# Nanobody design review: gliding motility lipoprotein GldH

Target, GldH from Cytophagales: MNKSFAKMTLAFLVLSFTLASCGGSFYEKHEKVINKDDLPIWHISDVKKFTVDVKDNQAKYKLNLALRYASGVQKTNVSAYTLKLTTTTPSGKKTVKDYVIKLKDENGEFLGDPLGQIIDLMTLVEENYAFAETGKYTFEVIHNMPPNTSITGIMEAGLRIDQVENK

Starting nanobody, numbered sequentially along the chain: QVQLVESGGGLVQAGGSLRLSCAASGFDEKYAIMHWYRQAPGKEREWVAAIDNVFGSTHYADSVKGRFTISRDNAKNTVYLQMNSLKPEDTAVYYCNVKYREFFSPKKDYWGQGTQVTVSS

A model of the two together, with the target as the first chain:
């Protein structure tokens, strides 16, 4: 039945987006893709928005982008998705960066933690991220898969932020 | 809390049909995979069929492929196992099982109490 099980142990810290500033903040939130005719179809106008309240801008953070995807749809040789992350600081300063999220390893096996054909994948995209300001940050995520304005097979997208341990 | 209640078992002649039902509650069905397992007297529990809630993809053990059909009624939160062309070797207690996980949460695995299916010669 199921052949490929999770090769990764995922550490889950479930917190609301209102993270504490006291020596170690974790943020984790995810947003569902809009269903069309019972299919998860992610159109680039469907922006996944995350608001993170940063109290400790002296710490370093790990940023992870998370996807819940269906392996059955991935039989068409899609091995990675590019996600566009737009970050808006409390003062309104914006940055935009693309991240490549690999879905398959070098052997063509799906990455992430499967439950049947549904796979949860956490990808570390920034190891030592610094917040220049304190206050409310807005992170906006869409796919960037030109020429496609819509993709299918992604059911949820998420942002997880971990504080790097004291060093 | 998760609850799974099977029904529809009974005694049937070889070549006959039965339809099992599994009423399910207490979890977010969109992220669940519903299974049927069975256990014959003196044998280990074996997997029979599965249905994925997102795409409705179905999967079957080789021993039942072509004879059994798993389906789901989302409005009733019920999963069915249509068993046709039954054979005496299909005699077993049939168990409903759900495997599910909230996004990046630990996997959960719940079982019903089972329903007896007996196929006579």
């Amino acid at each position: 039945m199921n052949k490929s099980f999770a090769k990764m142990t995922l550490a889950f810290l479930v917190l609301s987006f209102t993270l504490a500033s006291c020596g170690g903040s974790f943020y984790e939130k995810h947003e569902k893709v809009i269903n069309k005719d019972d299919l998860p179809i992610w159109h680039i106008s469907d922006v996944k928005k995350f608001t993170v309240d940063v109290k400790d801008n002296q710490a370093k953070y790990k940023l992870n982008l998370a996807l819940r995807y269906a392996s059955g749809v991935q039989k068409t040789n899609v091995s990675a998705y590019t996600l566009k992350l737009t970050t808006t600081t409390p003062s309104g300063k914006k940055t935009v960066k693309d991240y490549v999220i690999k879905l398959k390893d070098e052997n063509g096996e799906f990455l992430g933690d499967p439950l049947g054909q549904i796979i949860d994948l956490m990808t570390l995209v920034e190891e030592n991220y610094a917040f220049a300001e304190t206050g409310k940050y807005t992170f906006e995520v869409i796919h960037n898969m030109p020429p496609n304005t819509s993709i299918t097979g992604i059911m949820e997208a998420g942002l997880r932020i971990d504080q790097v341990e004291n060093k | 809390q998760v609850q799974l209640v099977e029904s529809g078992g009974g005694l049937v002649q070889a070549g006959g049909s039965l339809r099992l039902s599994c009423a399910a509650s207490g979890f977010d069905e969109k992220y669940a995979i519903m299974h049927w397992y069975r256990q014959a007297p003196g044998k280990e529990r074996e997997w029979v069929a599965a249905i994925d809630n997102v795409f409705g993809s179905t999967h079957y053990a080789d021993s039942v492929k072509g004879r059994f059909t798993i389906s789901r009624d989302n409005a009733k939160n019920t999963v069915y196992l249509q068993m046709n062309s039954l054979k005496p070797e299909d005699t077993a207690v049939y168990y409903c099982n759900v495997k599910y996980r909230e996004f990046f949460s630990p996997k959960k695995d719940y079982w019903g109490q089972g329903t007896q299916v007996t196929v006579s010669s």

Every structure and binding effect described here was computed rather than measured.

## CDR contacts with the target's strands and loops

For the variant with V to W at position 54 and K to D at position 99, predicted binding deteriorated. Binder V54, in CDR2, had rested against the hydrophobic target residues I118 and M155, while K99, in CDR3, only grazed target L115. The variant could not be placed reliably on the target. Crowding by tryptophan and the charge reversal were both possible causes.

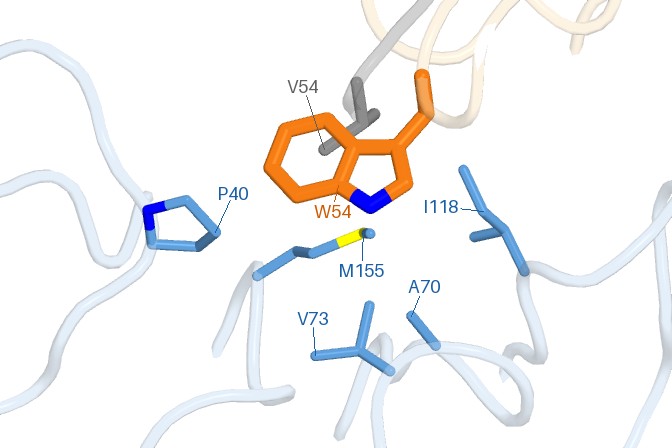
V to W at position 54, with the old side chain gray, the new one orange, and target P40, A70, V73, I118 and M155 blue. Here and below, any dashes link polar atoms that lie close in one sampled model; a bond that most other predictions lack is treated as absent in the text.

With Y to N at position 31 and F to Y at position 104, the computed affinity fell. Binder Y31, in CDR1, had lain against target K32, R68 and E156 and hydrogen-bonded to E156. Binder F104 had covered target A66 and the strand from D120 to M122. No dependable pose emerged, but asparagine offers less packing surface, and the added hydroxyl at 104 may have lacked a partner.

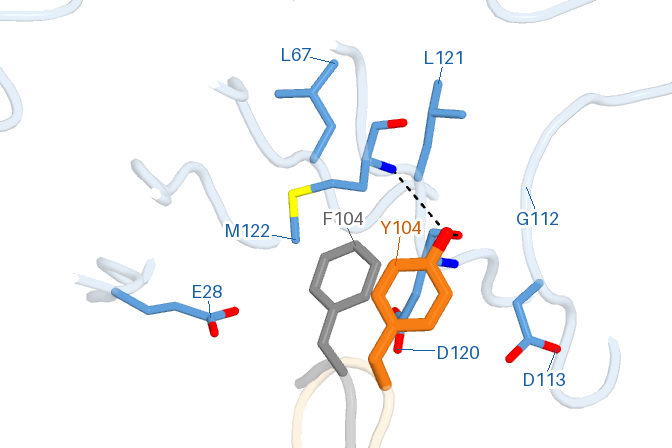
F to Y at position 104, near target L67, D120, L121 and M122.

In the presence of I to W at position 33, E to W at position 102 and F to K at position 103, modeled binding appeared greatly diminished. Binder I33 had met target L115, and E102 made only glancing contacts. Binder F103 had nestled among target H30, A66, L67, R68, D120 and E156. The new pose was uncertain, though trading that ring for a positive charge near target R68 plausibly hurt, as might two bulky tryptophans.

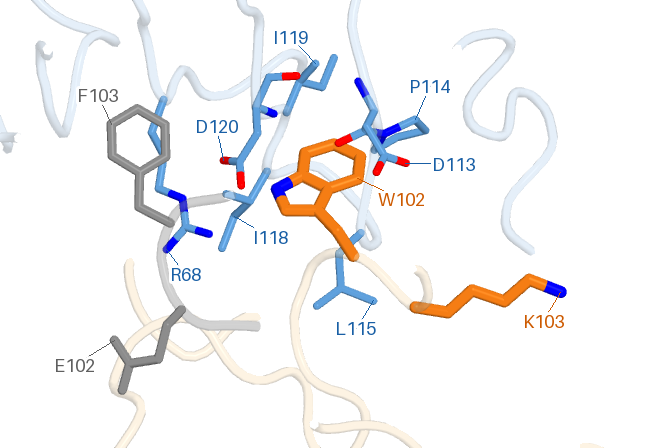
F to K at position 103 and E to W at position 102, laid onto the template's pose beside target R68, D113, L115 and D120.

Modeled next were Y to N at position 100 and F to L at position 103, which appeared to impair binding. Binder Y100 had only brushed target L115, so the smaller side chain at 103 was the more obvious suspect. However, the variant had no reliable pose, and Y100 might have supported the shape of CDR3.

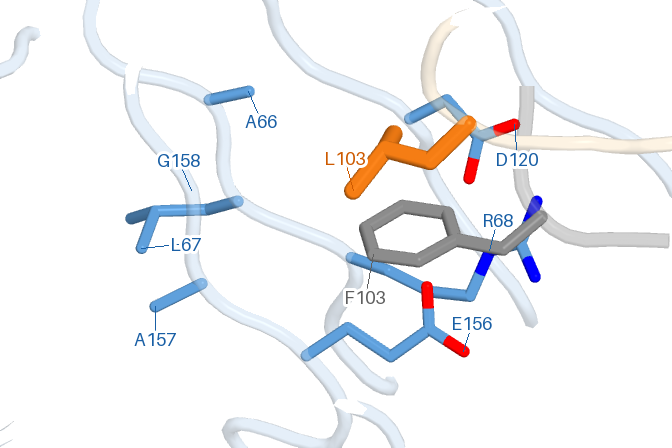
F to L at position 103, among target A66, L67, R68, D120 and E156.

The predicted verdict on F to D at position 55 with S to D at position 105 was detrimental. Binder F55 had leaned on the nonpolar target residues P40, A70 and V73, whereas S105 had no lasting contact. Aspartate seemed a poor match for that patch, but the new pose was too uncertain to show what either mutation did.

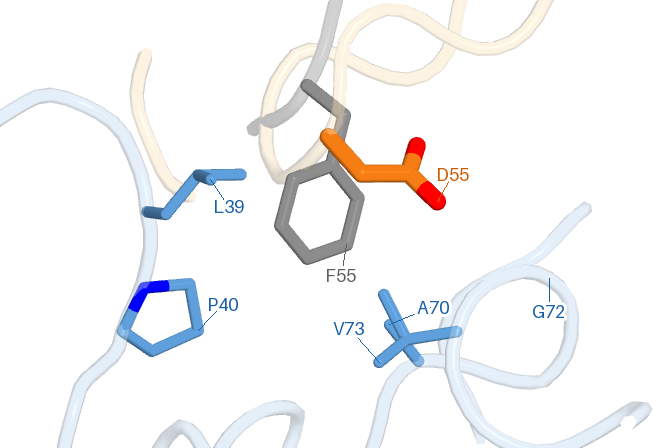
F to D at position 55, by target L39, P40, A70, G72 and V73.

The variant with Y to W at position 31 and K to R at position 107 was a predicted improvement on the starting design and became the template. Binder W31 lay on target I118 and M155 instead of K32, R68 and E156. Binder R107 rested on target L115, giving up lysine's salt bridge to D113 and hydrogen bond to the P114 backbone. More hydrophobic burial may have outweighed the lost polar contacts, though neither mutation was tested alone.

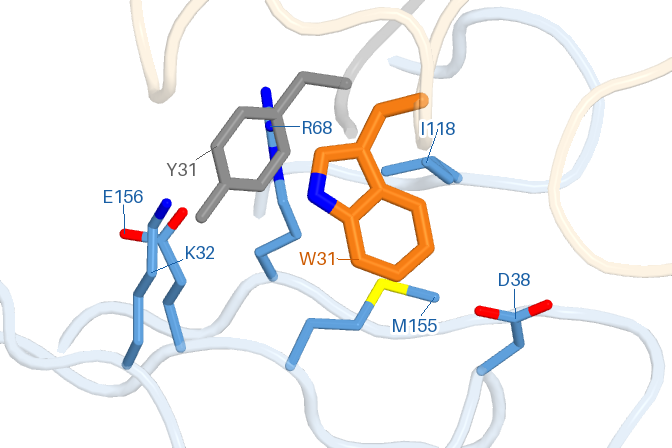
Y to W at position 31, with target K32, R68, I118, M155 and E156.

## Along the target segment from D113 to M122

For the variant with N to Q at position 53, Y to I at position 100 and F to L at position 104, binding was predicted to deteriorate. Binder N53 had hydrogen-bonded to the backbone of target L115 and Q117 and touched I118, a geometry that the longer glutamine might not reproduce. Without a trustworthy pose, this could not be separated from the removal of two CDR3 rings.

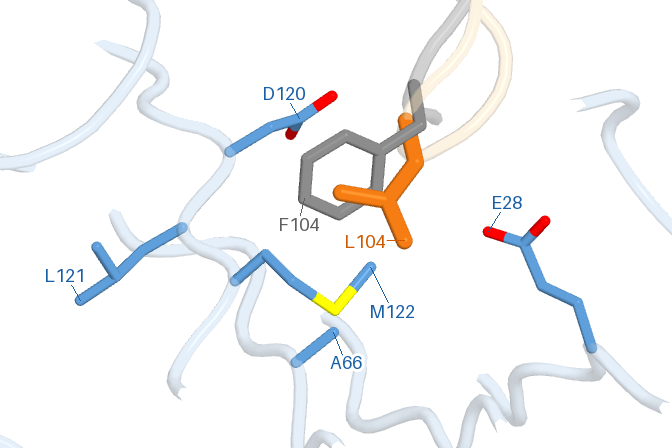
F to L at position 104, near target E28, A66, D120, L121 and M122.

With D to E at position 52 and R to K at position 107, the predicted affinity rose, and both mutations entered the template. The restored binder K107 regained its salt bridge to target D113 and its hydrogen bond to the P114 backbone while also lying on L115. Binder E52 only skimmed target G116 and Q117. Elsewhere, binder K30 gained a salt bridge to target D38, and binder F55 lost a backbone hydrogen bond to target Q117. The added charge pairs were a plausible source of the gain.

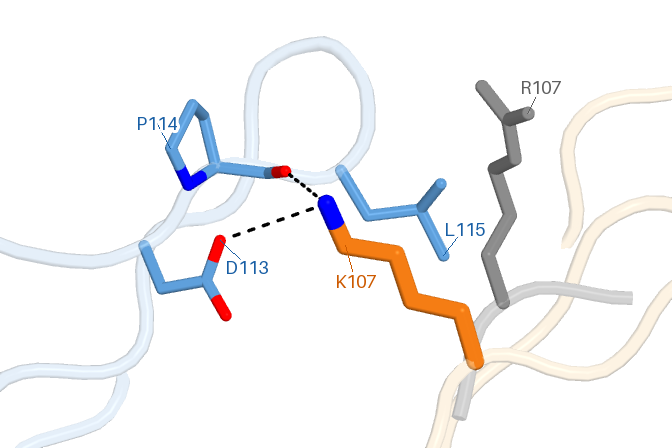
R to K at position 107, beside target D113, P114 and L115.

In the presence of K to Y at position 30 and F to L at position 103, computed binding appeared diminished. Binder Y30 found nothing to replace the salt bridge to target D38. Binder L103 reached target H30, A66 and D120 but lost the ring's contacts with L67, R68 and E156, among others. Neighboring binder F104 also lost its backbone hydrogen bond to target D120, suggesting that the ring at 103 helped seat the loop.

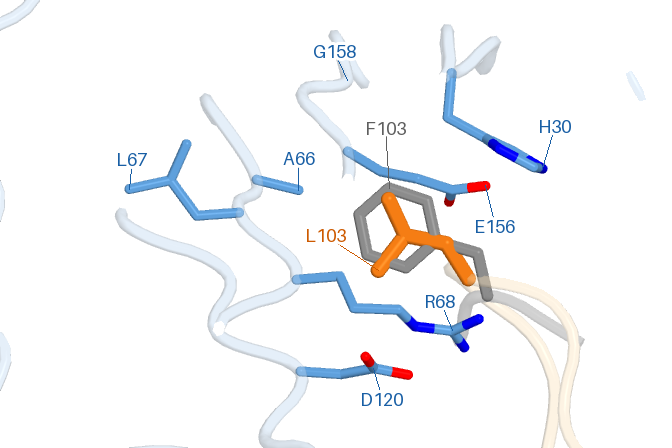
F to L at position 103, with target H30, A66, L67, R68, D120 and E156.

Modeled together, W to Y at position 31, F to L at position 104 and S to G at position 105 appeared to enhance binding, and all three passed into the template. Binder Y31 stayed on target I118 and M155 and added R68. Binder L104 covered less than phenylalanine but kept target D120 and M122, including the backbone hydrogen bond to D120. Binder G105, like serine, made no steady contact, and K30 lost its salt bridge. These contacts did not readily explain the gain; glycine may have let CDR3 turn more easily.

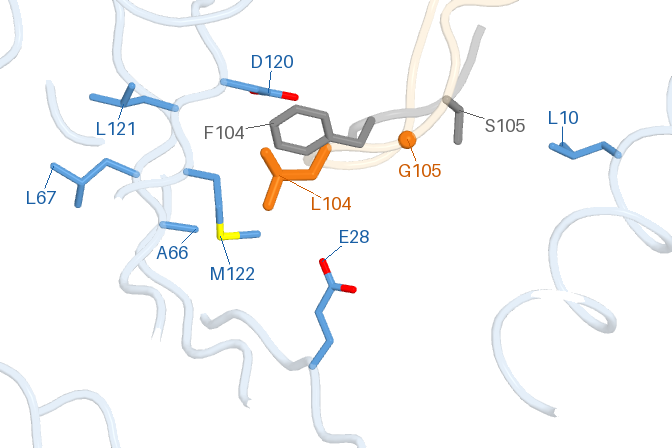
F to L at position 104 and S to G at position 105, near target A66, D120, L121 and M122.

## The target loops around Q117 and V73, and the flanks of CDR3

For S to I at position 57 with K to D at position 99, the computed verdict was detrimental. Binder I57 made fuller contact with target Q117 than serine had, and position 99 still only grazed target L115. The pose shifted, however. Despite some new contacts, binder N53 lost its hydrogen bonds to the target backbone and binder I33 left target G116. The charge reversal may have acted indirectly, through the binder's own loops.

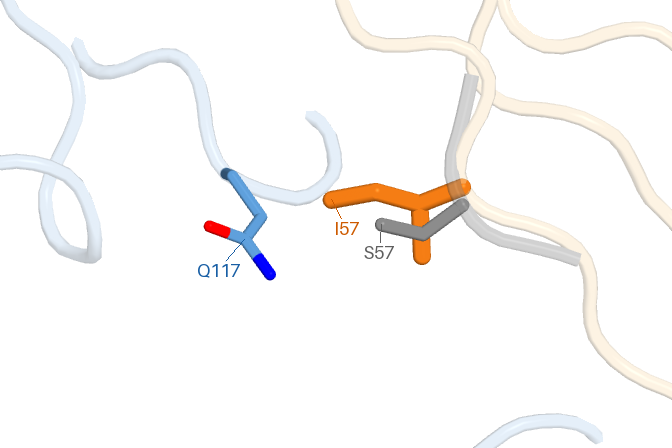
S to I at position 57 beside target Q117, with the old binder laid onto the new pose.

The variant with F to E at position 55, L to E at position 104 and K to V at position 108 was a predicted regression from the template. Binder E55 made a backbone hydrogen bond to target Q117 but abandoned A70, G72 and V73. Binder E104 kept its backbone bond to target D120 but no longer packed against D120 or M122. Position 108 had no steady contact either way. Putting acids at two packing sites, one beside an aspartate, was the likely cost.

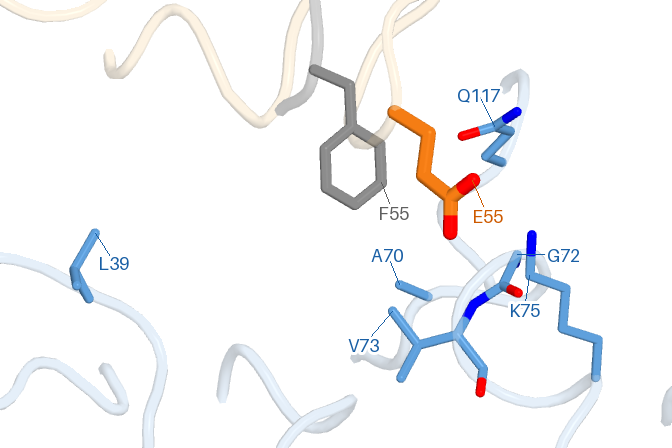
F to E at position 55, near target A70, G72, V73, K75 and Q117.

For the variant with N to V at position 53 and K to D at position 99, modeled binding deteriorated. Valine has no side-chain amide to offer the backbone of target L115 and Q117, and binder V53 held no steady contact. Binder D99 merely brushed target T9 and L115. The pose moved, and binder R101 lost its salt bridge to target D113. Either mutation could have been responsible, since D99 had also appeared in two earlier setbacks.

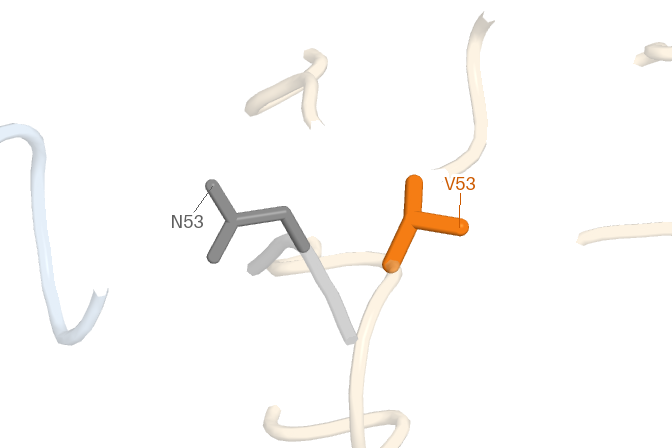
N to V at position 53, with the old binder laid onto the new pose and no target residue close enough to draw.

With F to Y at position 55 and K to P at position 99, the expected affinity fell sharply. Binder Y55 kept target V73 and reached L39 but left A70, G72 and Q117, while binder P99 settled against target L115. Such modest changes hardly explained the size of the drop. Proline restricts the backbone and removes a hydrogen-bond donor, so it may have strained the base of CDR3.

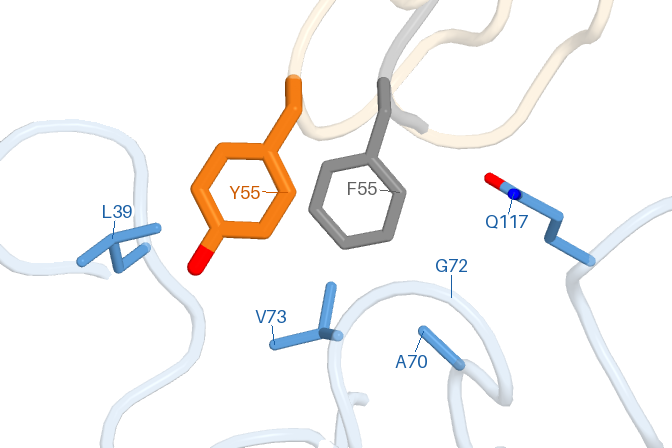
F to Y at position 55, among target L39, A70, G72, V73 and Q117.

In the presence of E to I at position 29, Y to E at position 100 and E to D at position 102, predicted binding appeared greatly diminished. Binder position 29 still had no steady contact, E100 skimmed target L115 as tyrosine had, and D102 gained a backbone hydrogen bond to target R68. The pose shifted, separating binder V54 from target M155 and binder F103 from target H30. Because the replaced residues had little direct contact, altered loop shape seemed a likelier cause.

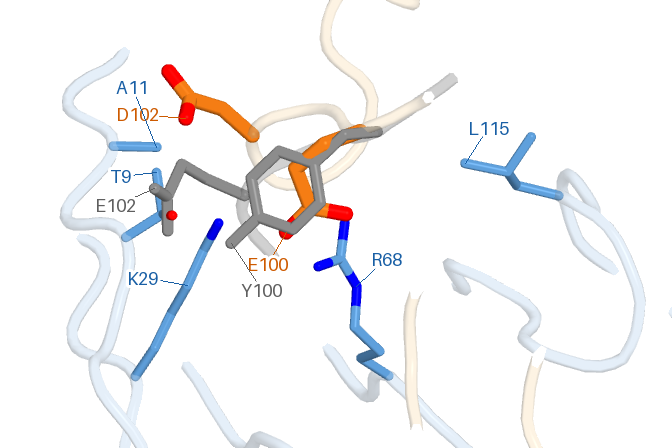
E to D at position 102 and Y to E at position 100, with target K29, R68 and L115.

Modeled in combination, I to V at position 33, E to F at position 52 and F to Y at position 103 appeared to impair binding. Binder V33 traded target L115 and G116 for I118. Binder F52 spread over target A70, Q117, I118 and M155, and binder Y103 hydrogen-bonded to the backbone of target L67, L121 and M122. Yet in the shifted pose, binder Y31 left target I118 and binder N53 lost its hydrogen bonds to the target backbone. The new ring at 52 may have displaced its neighbors.

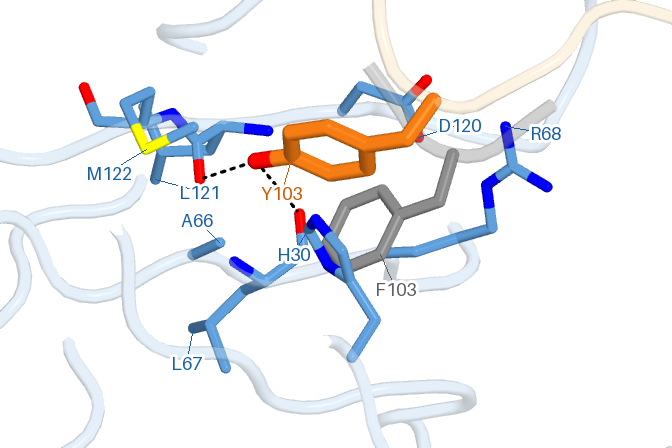
F to Y at position 103, among target H30, L67, R68, D120, L121 and M122.

For V to L at position 54, F to D at position 55 and S to M at position 57, the predicted verdict was roughly neutral, and the template stayed. Binder L54 kept target I118 and exchanged A70 and M155 for V73. Binder D55 gave up the ring's packing, but it and E52 hydrogen-bonded to target Q117, against which binder M57 also lay. These contacts may have offset the loss of both the ring and the hydrogen bonds from binder N53.

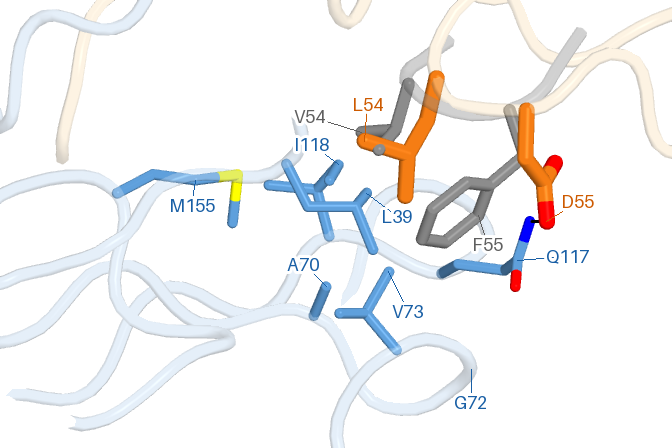
V to L at position 54 and F to D at position 55, near target A70, V73, Q117, I118 and M155.

## The whole interface

The best design was the last template, predicted to bind far better than the start, with moderate confidence in its modeled interface. Positions 31 and 107 had reverted, leaving D to E at position 52, F to L at position 104 and S to G at position 105.

Final nanobody: QVQLVESGGGLVQAGGSLRLSCAASGFDEKYAIMHWYRQAPGKEREWVAAIENVFGSTHYADSVKGRFTISRDNAKNTVYLQMNSLKPEDTAVYYCNVKYREFLGPKKDYWGQGTQVTVSS

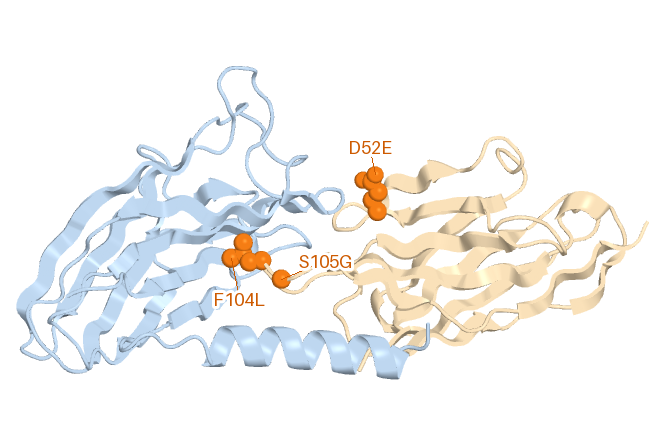
The final complex, with the target pale blue, the binder pale orange and side chains that differ from the start as orange spheres.

Because mutations always came in groups, the preferences at single positions remained inferences. In CDR3, the predictions favored phenylalanine at 103, against target A66 to R68, D120 and E156, followed by leucine at 104 on target M122 and glycine at 105. They also favored positive charges facing target D113 and D120, supplied by binder K107 and the never-mutated R101.

In CDR1 and CDR2, the favored designs covered target I118 and M155 with an aromatic residue at 31 and a compact hydrophobic one at 54. The best paired binder I33 with target L115, binder N53 with the backbone of target L115 and Q117, and binder F55 with target A70 and V73, with glutamate at 52 on the rim. Aspartate at 55 was tolerated only alongside new contacts to target Q117.

The predictions argued against replacing binder F103 or N53 and against an acid at 104. They also argued for keeping binder K99, Y100 and E102. These hardly touched the target, yet every variant that altered one was predicted to bind less well.